# Editing a minibinder against a KOW domain-containing protein

The target is a KOW domain-containing protein from unclassified Euryarchaeota.

Target sequence: MTALADEIVSLTKGSRYRIESMETRERTKVTKGIFRGYATIGTDDAILVELDESHQELKGKLRLIPLHVVLAVDILEQVPGDAPKVEKHGTMYG

Starting binder sequence: HNFKFKMKESEKELPLLYNGLPVRRVQILAPFKTEEEFKEIAEEFKELYEEKVKEFDKKGWEPLDASINSFIDKDGKKIAQLVIFFVEKQ

Predicted starting complex, target first:
């Protein structure tokens, strides 16, 4: 039984979130930052988060978080949603 | 479509919403061996992207994010990847 089985998280580009994800079976990782969009790690779907000041020297860097390890998402600051934009490609040959 | 390279396509709905709307992801994978092959596959991916955008638009979906990448799979094979994230129109 999962704690989030019946709730669906909704994200908006530009909004700020606190994301709790599974790092090991016994340890979680907290990421705070701005949701920048969707991406993949290999074939795994992921979200891109631009790290805020709480990550010190990593502020402004992008973190990829696989969706399957996300445990909780807290809204820290909500902005109006962006209209979808067309992109033919993201980062090439990464 | 008579693409030169063998491609494997998959599609799934994400467990997250975007602005309260469902998100679906299309992924197209093609093995390659050389940088020249990857460049050729990437050109085919650009054409496939436009075709997928038109196809999904007719079904009520708009593109949200997309990328062309490469990675090495668990067997050591080089894989070219087109991924497109679509959001349902309001």
């Amino acid at each position: 039984m999962t704690a989030l089985a019946d709730e669906i998280v909704s994200l908006t580009k530009g909004s700020r979130y606190r994301i709790e994800s599974m790092e090991t079976r016994e340890r979680t990782k907290v990421t705070k930052g701005i949701f920048r969009g969707y991406a993949t790690i290999g074939t795994d779907d992921a979200i891109l988060v631009e790290l805020d000041e709480s990550h010190q020297e990593l502020k402004g860097k992008l973190r990829l978080i696989p969706l399957h390890v996300v445990l909780a998402v807290d809204i820290l600051e909500q902005v109006p949603g962006d209209a979808p934009k067309v992109e033919k490609h993201g980062t090439m040959y990464g | 479509h008579n693409f030169k390279f063998k491609m494997k396509e998959s599609e799934k709905e994400l467990p997250l919403l975007y602005n309260g709307l469902p998100v679906r992801r299309v992924q197209i994978l093609a093995p390659f061996k050389t940088e020249e092959e990857f460049k050729e596959i990437a050109e085919e991916f650009k054409e496939l992207y436009e075709e997928k955008v038109k196809e999904f638009d007719k079904k009520g979906w708009e593109p949200l994010d997309a990328s062309i990448n490469s990675f090495i799979d668990k067997d050591g094979k080089k894989i070219a990847q087109l991924v497109i994230f679509f959001v349902e129109k309001q």

All structures and binding outcomes here are computed predictions, with nothing measured in the lab.

1. The starting binder is the first baseline, and the backbone of its loop residue Gly20 hydrogen-bonds to target Ser10. Does p.Gly20Met do anything to binding? Yes, it greatly weakens predicted binding, so glycine stays. The methionine lies against target Val9, Ser10 and Leu11, but the binder shifts and its Leu17 loses a backbone hydrogen bond to target Val9. Making room for a side chain probably pushes the loop out of place.

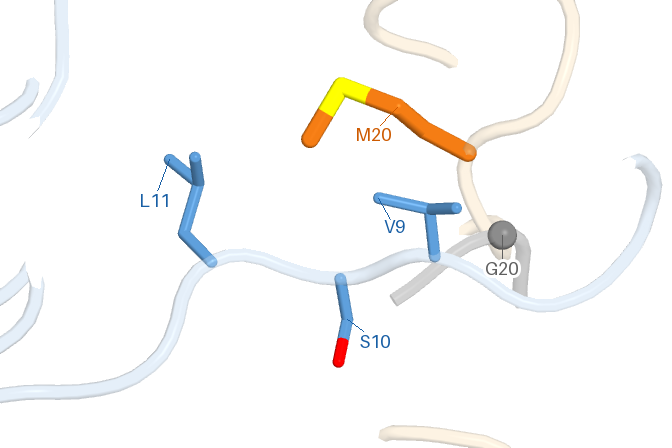
The p.Gly20Met edit, with the old residue in gray, the new one in orange and target Val9, Ser10 and Leu11 in blue. Each close-up shows one of several predicted models, with close polar atoms joined by dashes; the text counts only contacts that most of the models share.

2. Phe71, on the binder's third strand, rests against target Gly42 and Thr43. Is the p.Phe71Tyr design a poorer binder than the baseline? Yes, it is predicted to be poorer and is dropped. Tyrosine keeps the same partners, while binder Gln27 loses touch with target Thr43. The added hydroxyl may be awkward to fit beside this target loop.

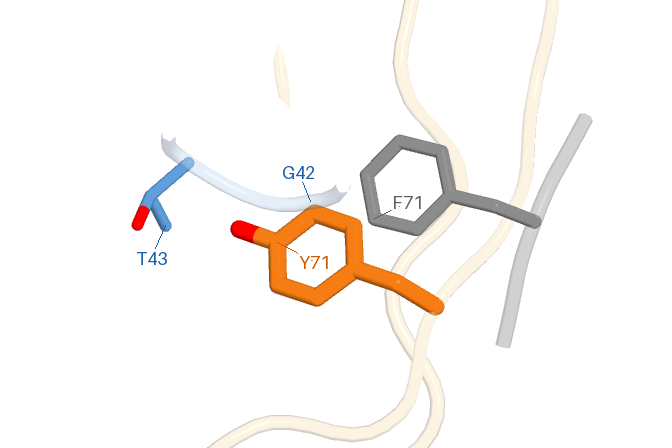
The p.Phe71Tyr edit beside target Gly42 and Thr43.

3. The binder's loop residue Pro15 leans on Leu67 in a target helix. True or false: p.Pro15Phe would outperform the baseline. False, it is predicted to underperform badly, and proline stays. The design cannot be placed reliably on the target. Proline restricts the backbone, so it may hold a loop shape that phenylalanine cannot maintain.

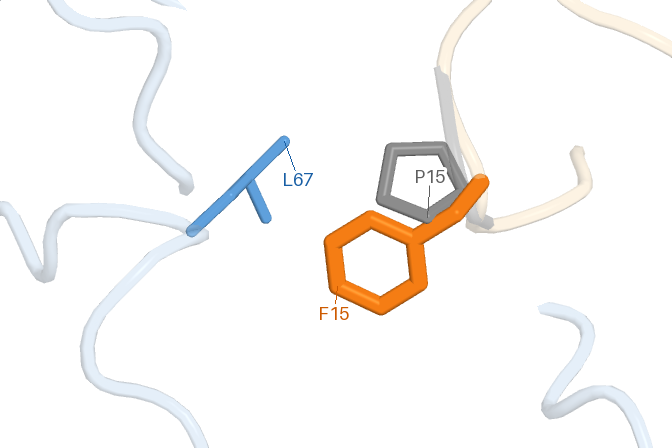
The p.Pro15Phe edit beside target Leu67.

4. Phe38, in the binder's first helix, has no consistent contact with the target. Would p.Phe38Tyr make the binder better? Probably not; predicted binding looks about the same, and the baseline stands. Tyrosine also makes no lasting contact, so its hydroxyl is probably too far from the interface to matter.

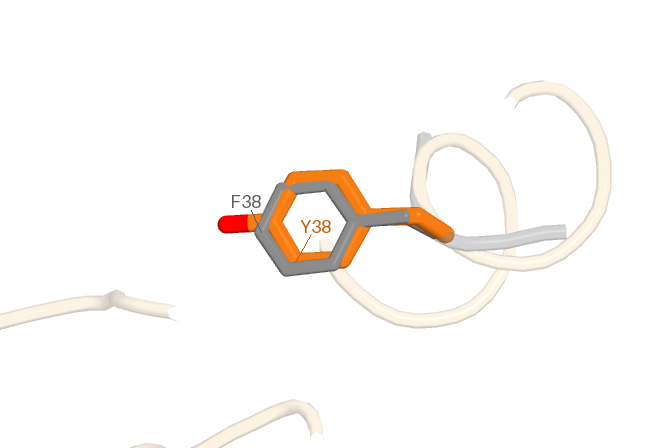
The p.Phe38Tyr edit, with no target residue near enough to draw.

5. Val23, on the binder's second strand, only grazes target Tyr38. Does p.Val23Phe change binding at all? Yes, modelled binding is far weaker, and the edit is discarded. No dependable arrangement of the complex emerges. A plausible explanation is that a rigid aromatic ring needs more space than this position offers.

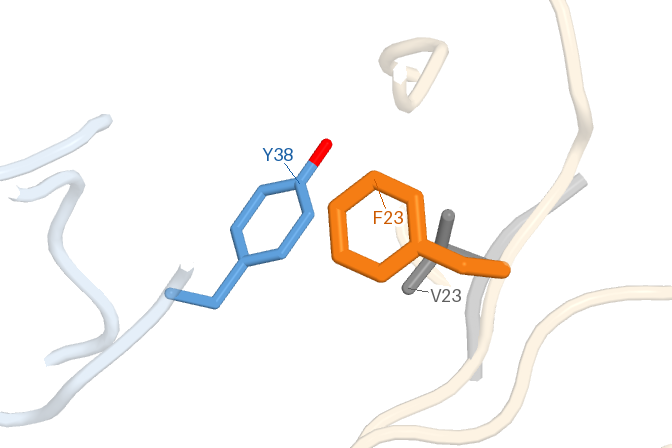
The p.Val23Phe edit laid onto the baseline pose, with target Tyr38.

6. Leu16, in the binder's loop, touches target Val9 and Leu67. Is the p.Leu16Tyr design a poorer binder than the baseline? No, it is predicted to be better and becomes the new baseline. Tyrosine keeps those partners and also reaches target Leu11 and Val70. Binder Leu14 loses contact with target Leu67, and binder Asn19 loses its hydrogen bond to target Thr12, but fuller coverage of this hydrophobic patch seems to outweigh those losses.

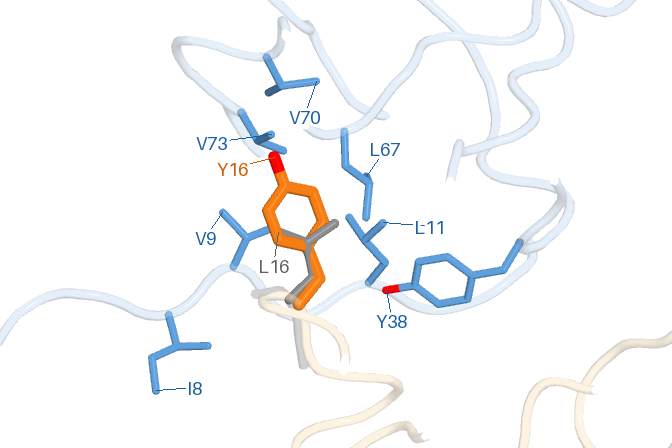
The p.Leu16Tyr edit among target Val9, Leu11, Leu67 and Val70.

7. Further along the loop, binder Tyr18 lies against target Thr12, Lys13 and Phe35. True or false: p.Tyr18Glu would bind better than the baseline. False, it is expected to do far worse, so tyrosine remains. The prediction settles on no trustworthy binding mode. Glutamate could in principle pair with the lysine, but it probably cannot replace a broad ring against the nonpolar parts of these residues.

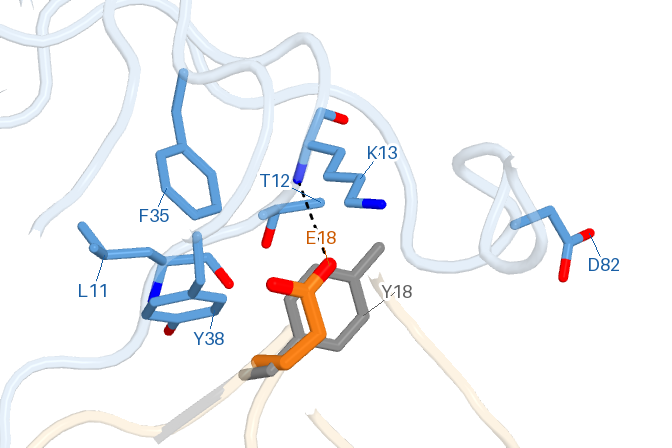
The p.Tyr18Glu edit near target Thr12, Lys13 and Phe35.

8. Binder Leu17 contacts target Ile8 and Ser10, while its backbone hydrogen-bonds to target Val9, Leu11 and Tyr38. Would p.Leu17Met improve the binder? Probably not; it looks worse in the prediction and is set aside. Methionine preserves all these contacts, and binder Asn19 even regains its bond to target Thr12. The contacts do not explain the decline, though a more flexible side chain may cost more to hold still.

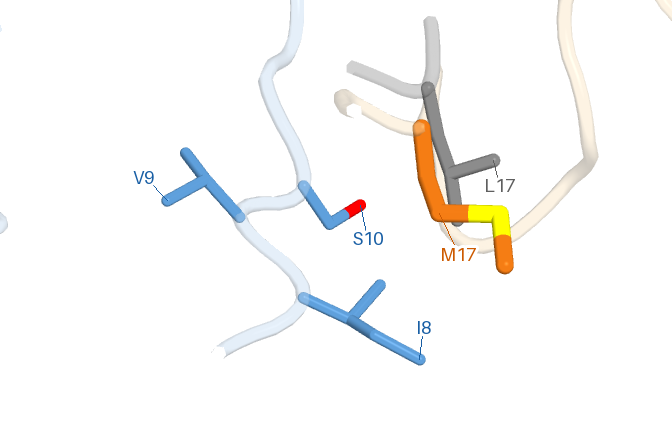
The p.Leu17Met edit beside target Ile8, Val9 and Ser10.

9. Ala42 sits in the binder's first helix and makes no stable contact with the target. Does p.Ala42Ser do anything to binding? Yes, it weakens predicted binding, and alanine stays. Serine makes no stable contact either, but binder Leu17 loses its backbone bond to target Tyr38. Serine is more polar and less suited to helices than alanine, so the effect may pass through the binder's own fold.

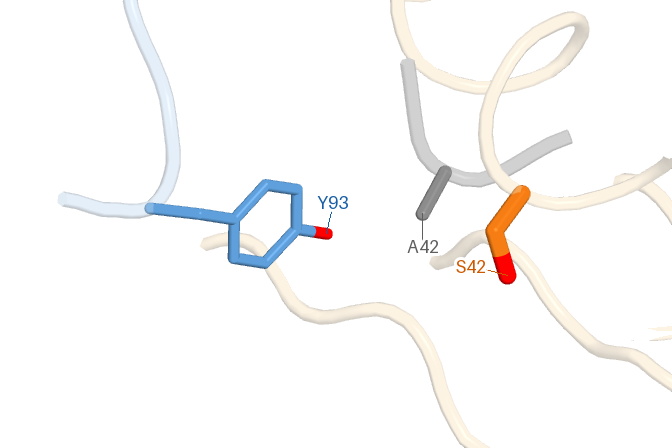
The p.Ala42Ser edit, shown with target Tyr93.

10. The binder's loop residue Asn19 pairs backbone to backbone with target Leu11 and touches target Gly81. Does p.Asn19Asp give a poorer binder than the baseline? Yes, a much poorer one by prediction, and it is dropped. Aspartate keeps the pairing, touches target Thr12 and hydrogen-bonds to the backbone of target Lys13. Its neighbors rearrange, gaining contact with target Tyr38 while binder Tyr16 loses target Val70 and binder Tyr18 loses target Thr12. The new charge may unsettle the loop's fit.

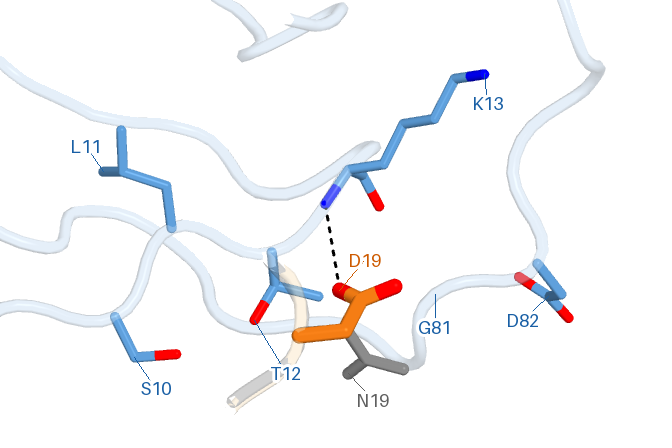
The p.Asn19Asp edit near target Leu11, Thr12, Lys13 and Gly81.

11. Val83, on the binder's fourth strand, presses against target Thr40. True or false: p.Val83Thr would outperform the baseline. False, it is predicted to underperform, and valine is retained. Threonine still meets Thr40, while contacts elsewhere come and go, with binder Leu17 losing its bond to target Tyr38. The side chains are similar in shape, so the likely cost is a hydroxyl where a nonpolar methyl fits better.

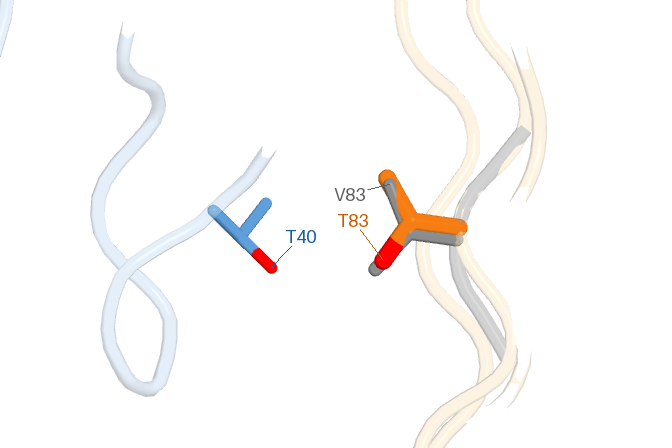
The p.Val83Thr edit beside target Thr40.

12. Binder Tyr16 covers target Val9, Leu11, Leu67 and Val70. Would p.Tyr16Trp make the binder better? Probably, yes; predicted binding improves, and this design becomes the baseline. Tryptophan holds the same partners and adds target Tyr38, Ile47 and Val73, although binder Asn19 parts from target Gly81. The progression from leucine through tyrosine to tryptophan suggests that a larger ring system fills this hydrophobic site more completely.

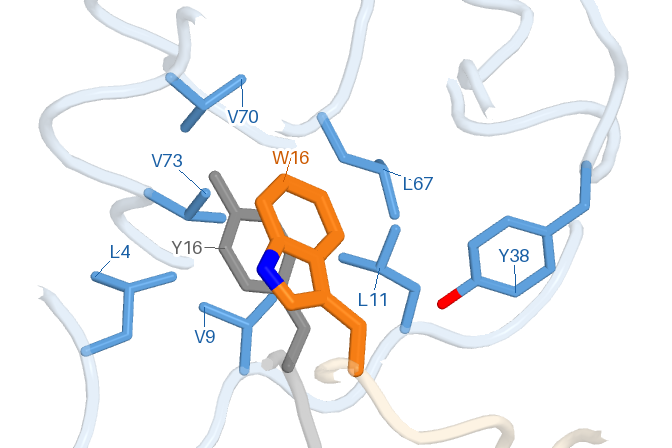
The p.Tyr16Trp edit among target Val9, Leu11, Tyr38, Leu67, Val70 and Val73.

13. Phe85, on the binder's fourth strand, spans target Tyr38, Ala39 and Thr40. Does p.Phe85Leu affect binding? Yes, it sharply weakens computed binding, so phenylalanine stays. The design's position on the target becomes uncertain. Leucine is also hydrophobic, which suggests that the ring's reach and flat face are what suit this stretch of target strand.

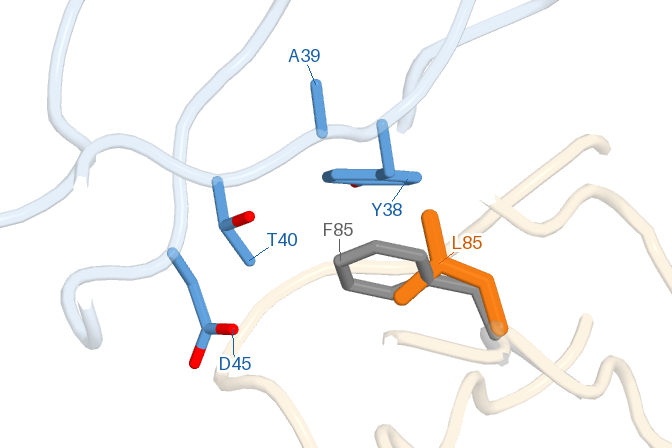
The p.Phe85Leu edit laid onto the baseline pose, with target Tyr38, Ala39 and Thr40.

14. Gln27, on the binder's second strand, touches target Thr43. Is the p.Gln27His design a poorer binder than the baseline? No, it is predicted to be about equivalent, and the baseline is unchanged. Histidine touches the same threonine, though binder Gln81 loses its hydrogen bond to target Thr40. Either polar side chain seems able to supply the contact with Thr43.

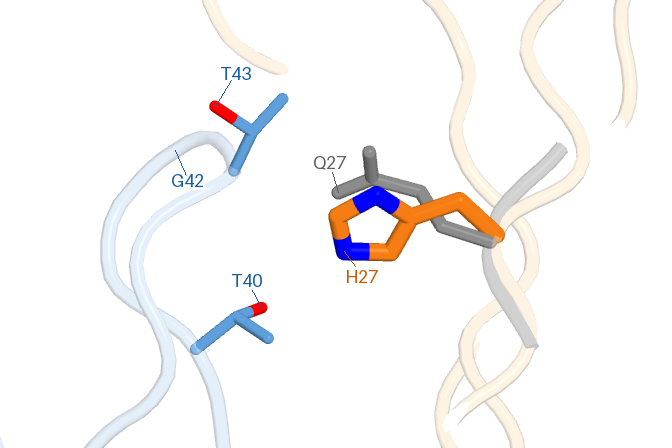
The p.Gln27His edit near target Thr40, Gly42 and Thr43.

15. Gln81, on the binder's fourth strand, hydrogen-bonds to target Thr40 and the backbone of target Gly42. True or false: p.Gln81Tyr would beat the baseline. False, its predicted binding falls far short, and glutamine remains. No reliable complex is found. Glutamine's slim amide can both donate and accept hydrogen bonds, and a bulky tyrosine probably cannot reproduce that geometry beside the target loop.

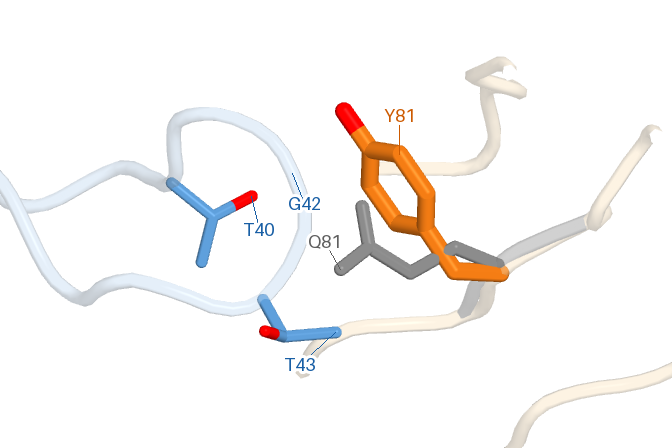
The p.Gln81Tyr edit laid onto the baseline pose, with target Thr40, Gly42 and Thr43.

16. Arg25, on the binder's second strand, forms a salt bridge with target Asp45. Would p.Arg25Lys make the binder better? Probably not; modelled binding looks worse, and arginine is kept. Lysine preserves the bridge, rests against Asp45 and adds a hydrogen bond to the backbone of target Thr43. These contacts leave the decline unexplained, although arginine's flat, forked tip may suit the carboxylate better.

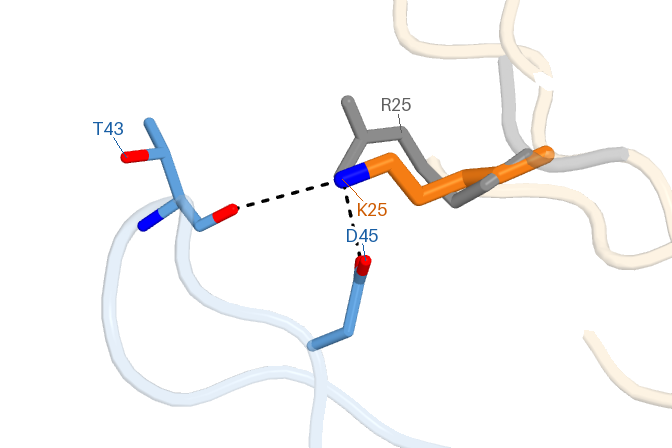
The p.Arg25Lys edit beside target Thr43 and Asp45.

17. Leu64, on the binder's third strand, sits against target Tyr38 and hydrogen-bonds through its backbone to target Lys13. Does p.Leu64Asp do anything to binding? Yes, predicted binding is far weaker, and the edit is discarded. Aspartate holds no consistent target contact. Binder Asp65 also loses its salt bridge to Lys13, and binder Trp16 loses touch with Tyr38. Trading a hydrophobic side chain for a charge next to another acid probably disturbs the whole patch.

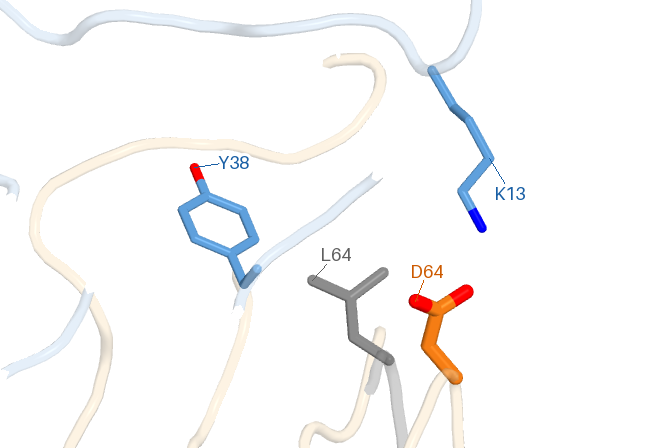
The p.Leu64Asp edit near target Lys13 and Tyr38.

18. Binder Asp65 forms a salt bridge with target Lys13, touches target Gly37 and hydrogen-bonds to the backbone of target Tyr38. Is the p.Asp65Ala design a poorer binder than the baseline? Yes, it is predicted to be far poorer, so aspartate stays. The design has no convincing placement on the target. Alanine's methyl can make neither polar interaction, which suggests that the carboxylate helps anchor this strand.

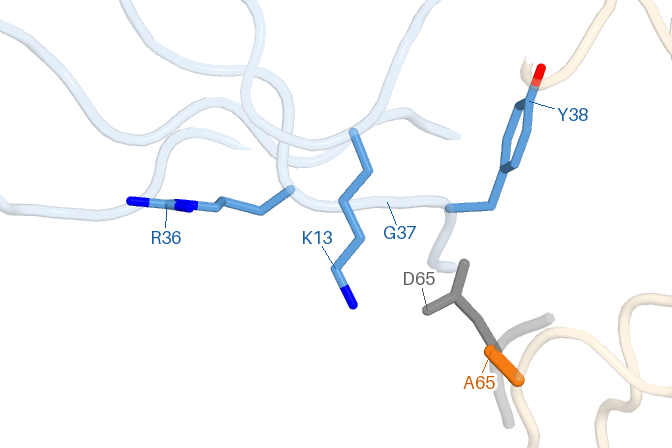
The p.Asp65Ala edit near target Lys13, Gly37 and Tyr38.

19. Binder Val23 still makes only glancing contact with target Tyr38. True or false: p.Val23Ile would outperform the baseline. False, the two are predicted to roughly tie, and valine is kept. Isoleucine makes fuller contact with Tyr38 and the binder shifts, bringing its Tyr18 against that residue and its Leu64 against target Lys13. The position seems to tolerate an extra carbon, unlike a phenylalanine ring, but the added contacts bring no clear gain.

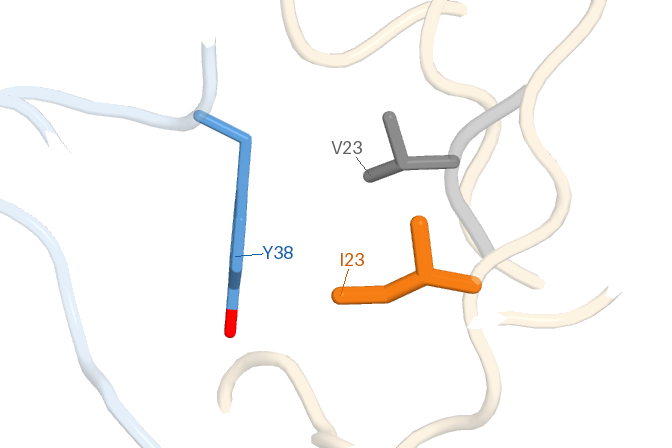
The p.Val23Ile edit beside target Tyr38.

The best design overall is design 12, which is predicted to bind far better than the starting binder. It differs from the start only by p.Leu16Trp, reached by way of tyrosine, and its interface is modelled with confidence.

Final binder sequence: HNFKFKMKESEKELPWLYNGLPVRRVQILAPFKTEEEFKEIAEEFKELYEEKVKEFDKKGWEPLDASINSFIDKDGKKIAQLVIFFVEKQ

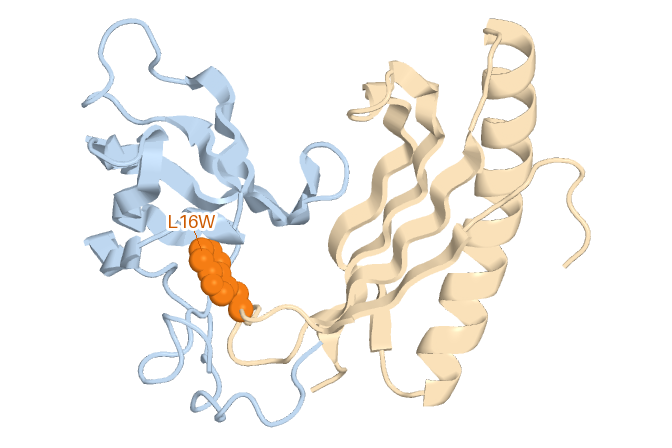
The final complex, with the target in pale blue, the binder in pale orange and the side chain from p.Leu16Trp as orange spheres.

For this target, the predictions favor a large aromatic side chain at binder position 16, facing the hydrophobic patch around target Val9, Leu11, Leu67 and Val70. Tryptophan is the best of those tried. They also favor preserving the surrounding binder loop: rigid Pro15, aromatic Tyr18, tiny Gly20, and Leu17 and neutral Asn19, whose backbones pair with the target's.

On the binder's strands, the predictions favor nonpolar Leu64, Phe71, Val83 and Phe85 against the target stretch from Tyr38 to Thr43. Matched polar groups complete the fit, with binder Asp65 opposite target Lys13, binder Arg25 opposite target Asp45, and binder Gln81 bonding to target Thr40 and Gly42. Binder positions 23, 27 and 38 accept the modest edits tried, without predicted benefit.

The predictions argue against acids at binder positions 18, 19 and 64, bulky replacements at 15, 20, 23 and 81, and added hydroxyls at 42, 71 and 83. Removing the ring at 85 or the carboxylate at 65 is also very costly. New contacts alone are a poor guide, since several designs gain them and are still predicted to bind no better, or worse.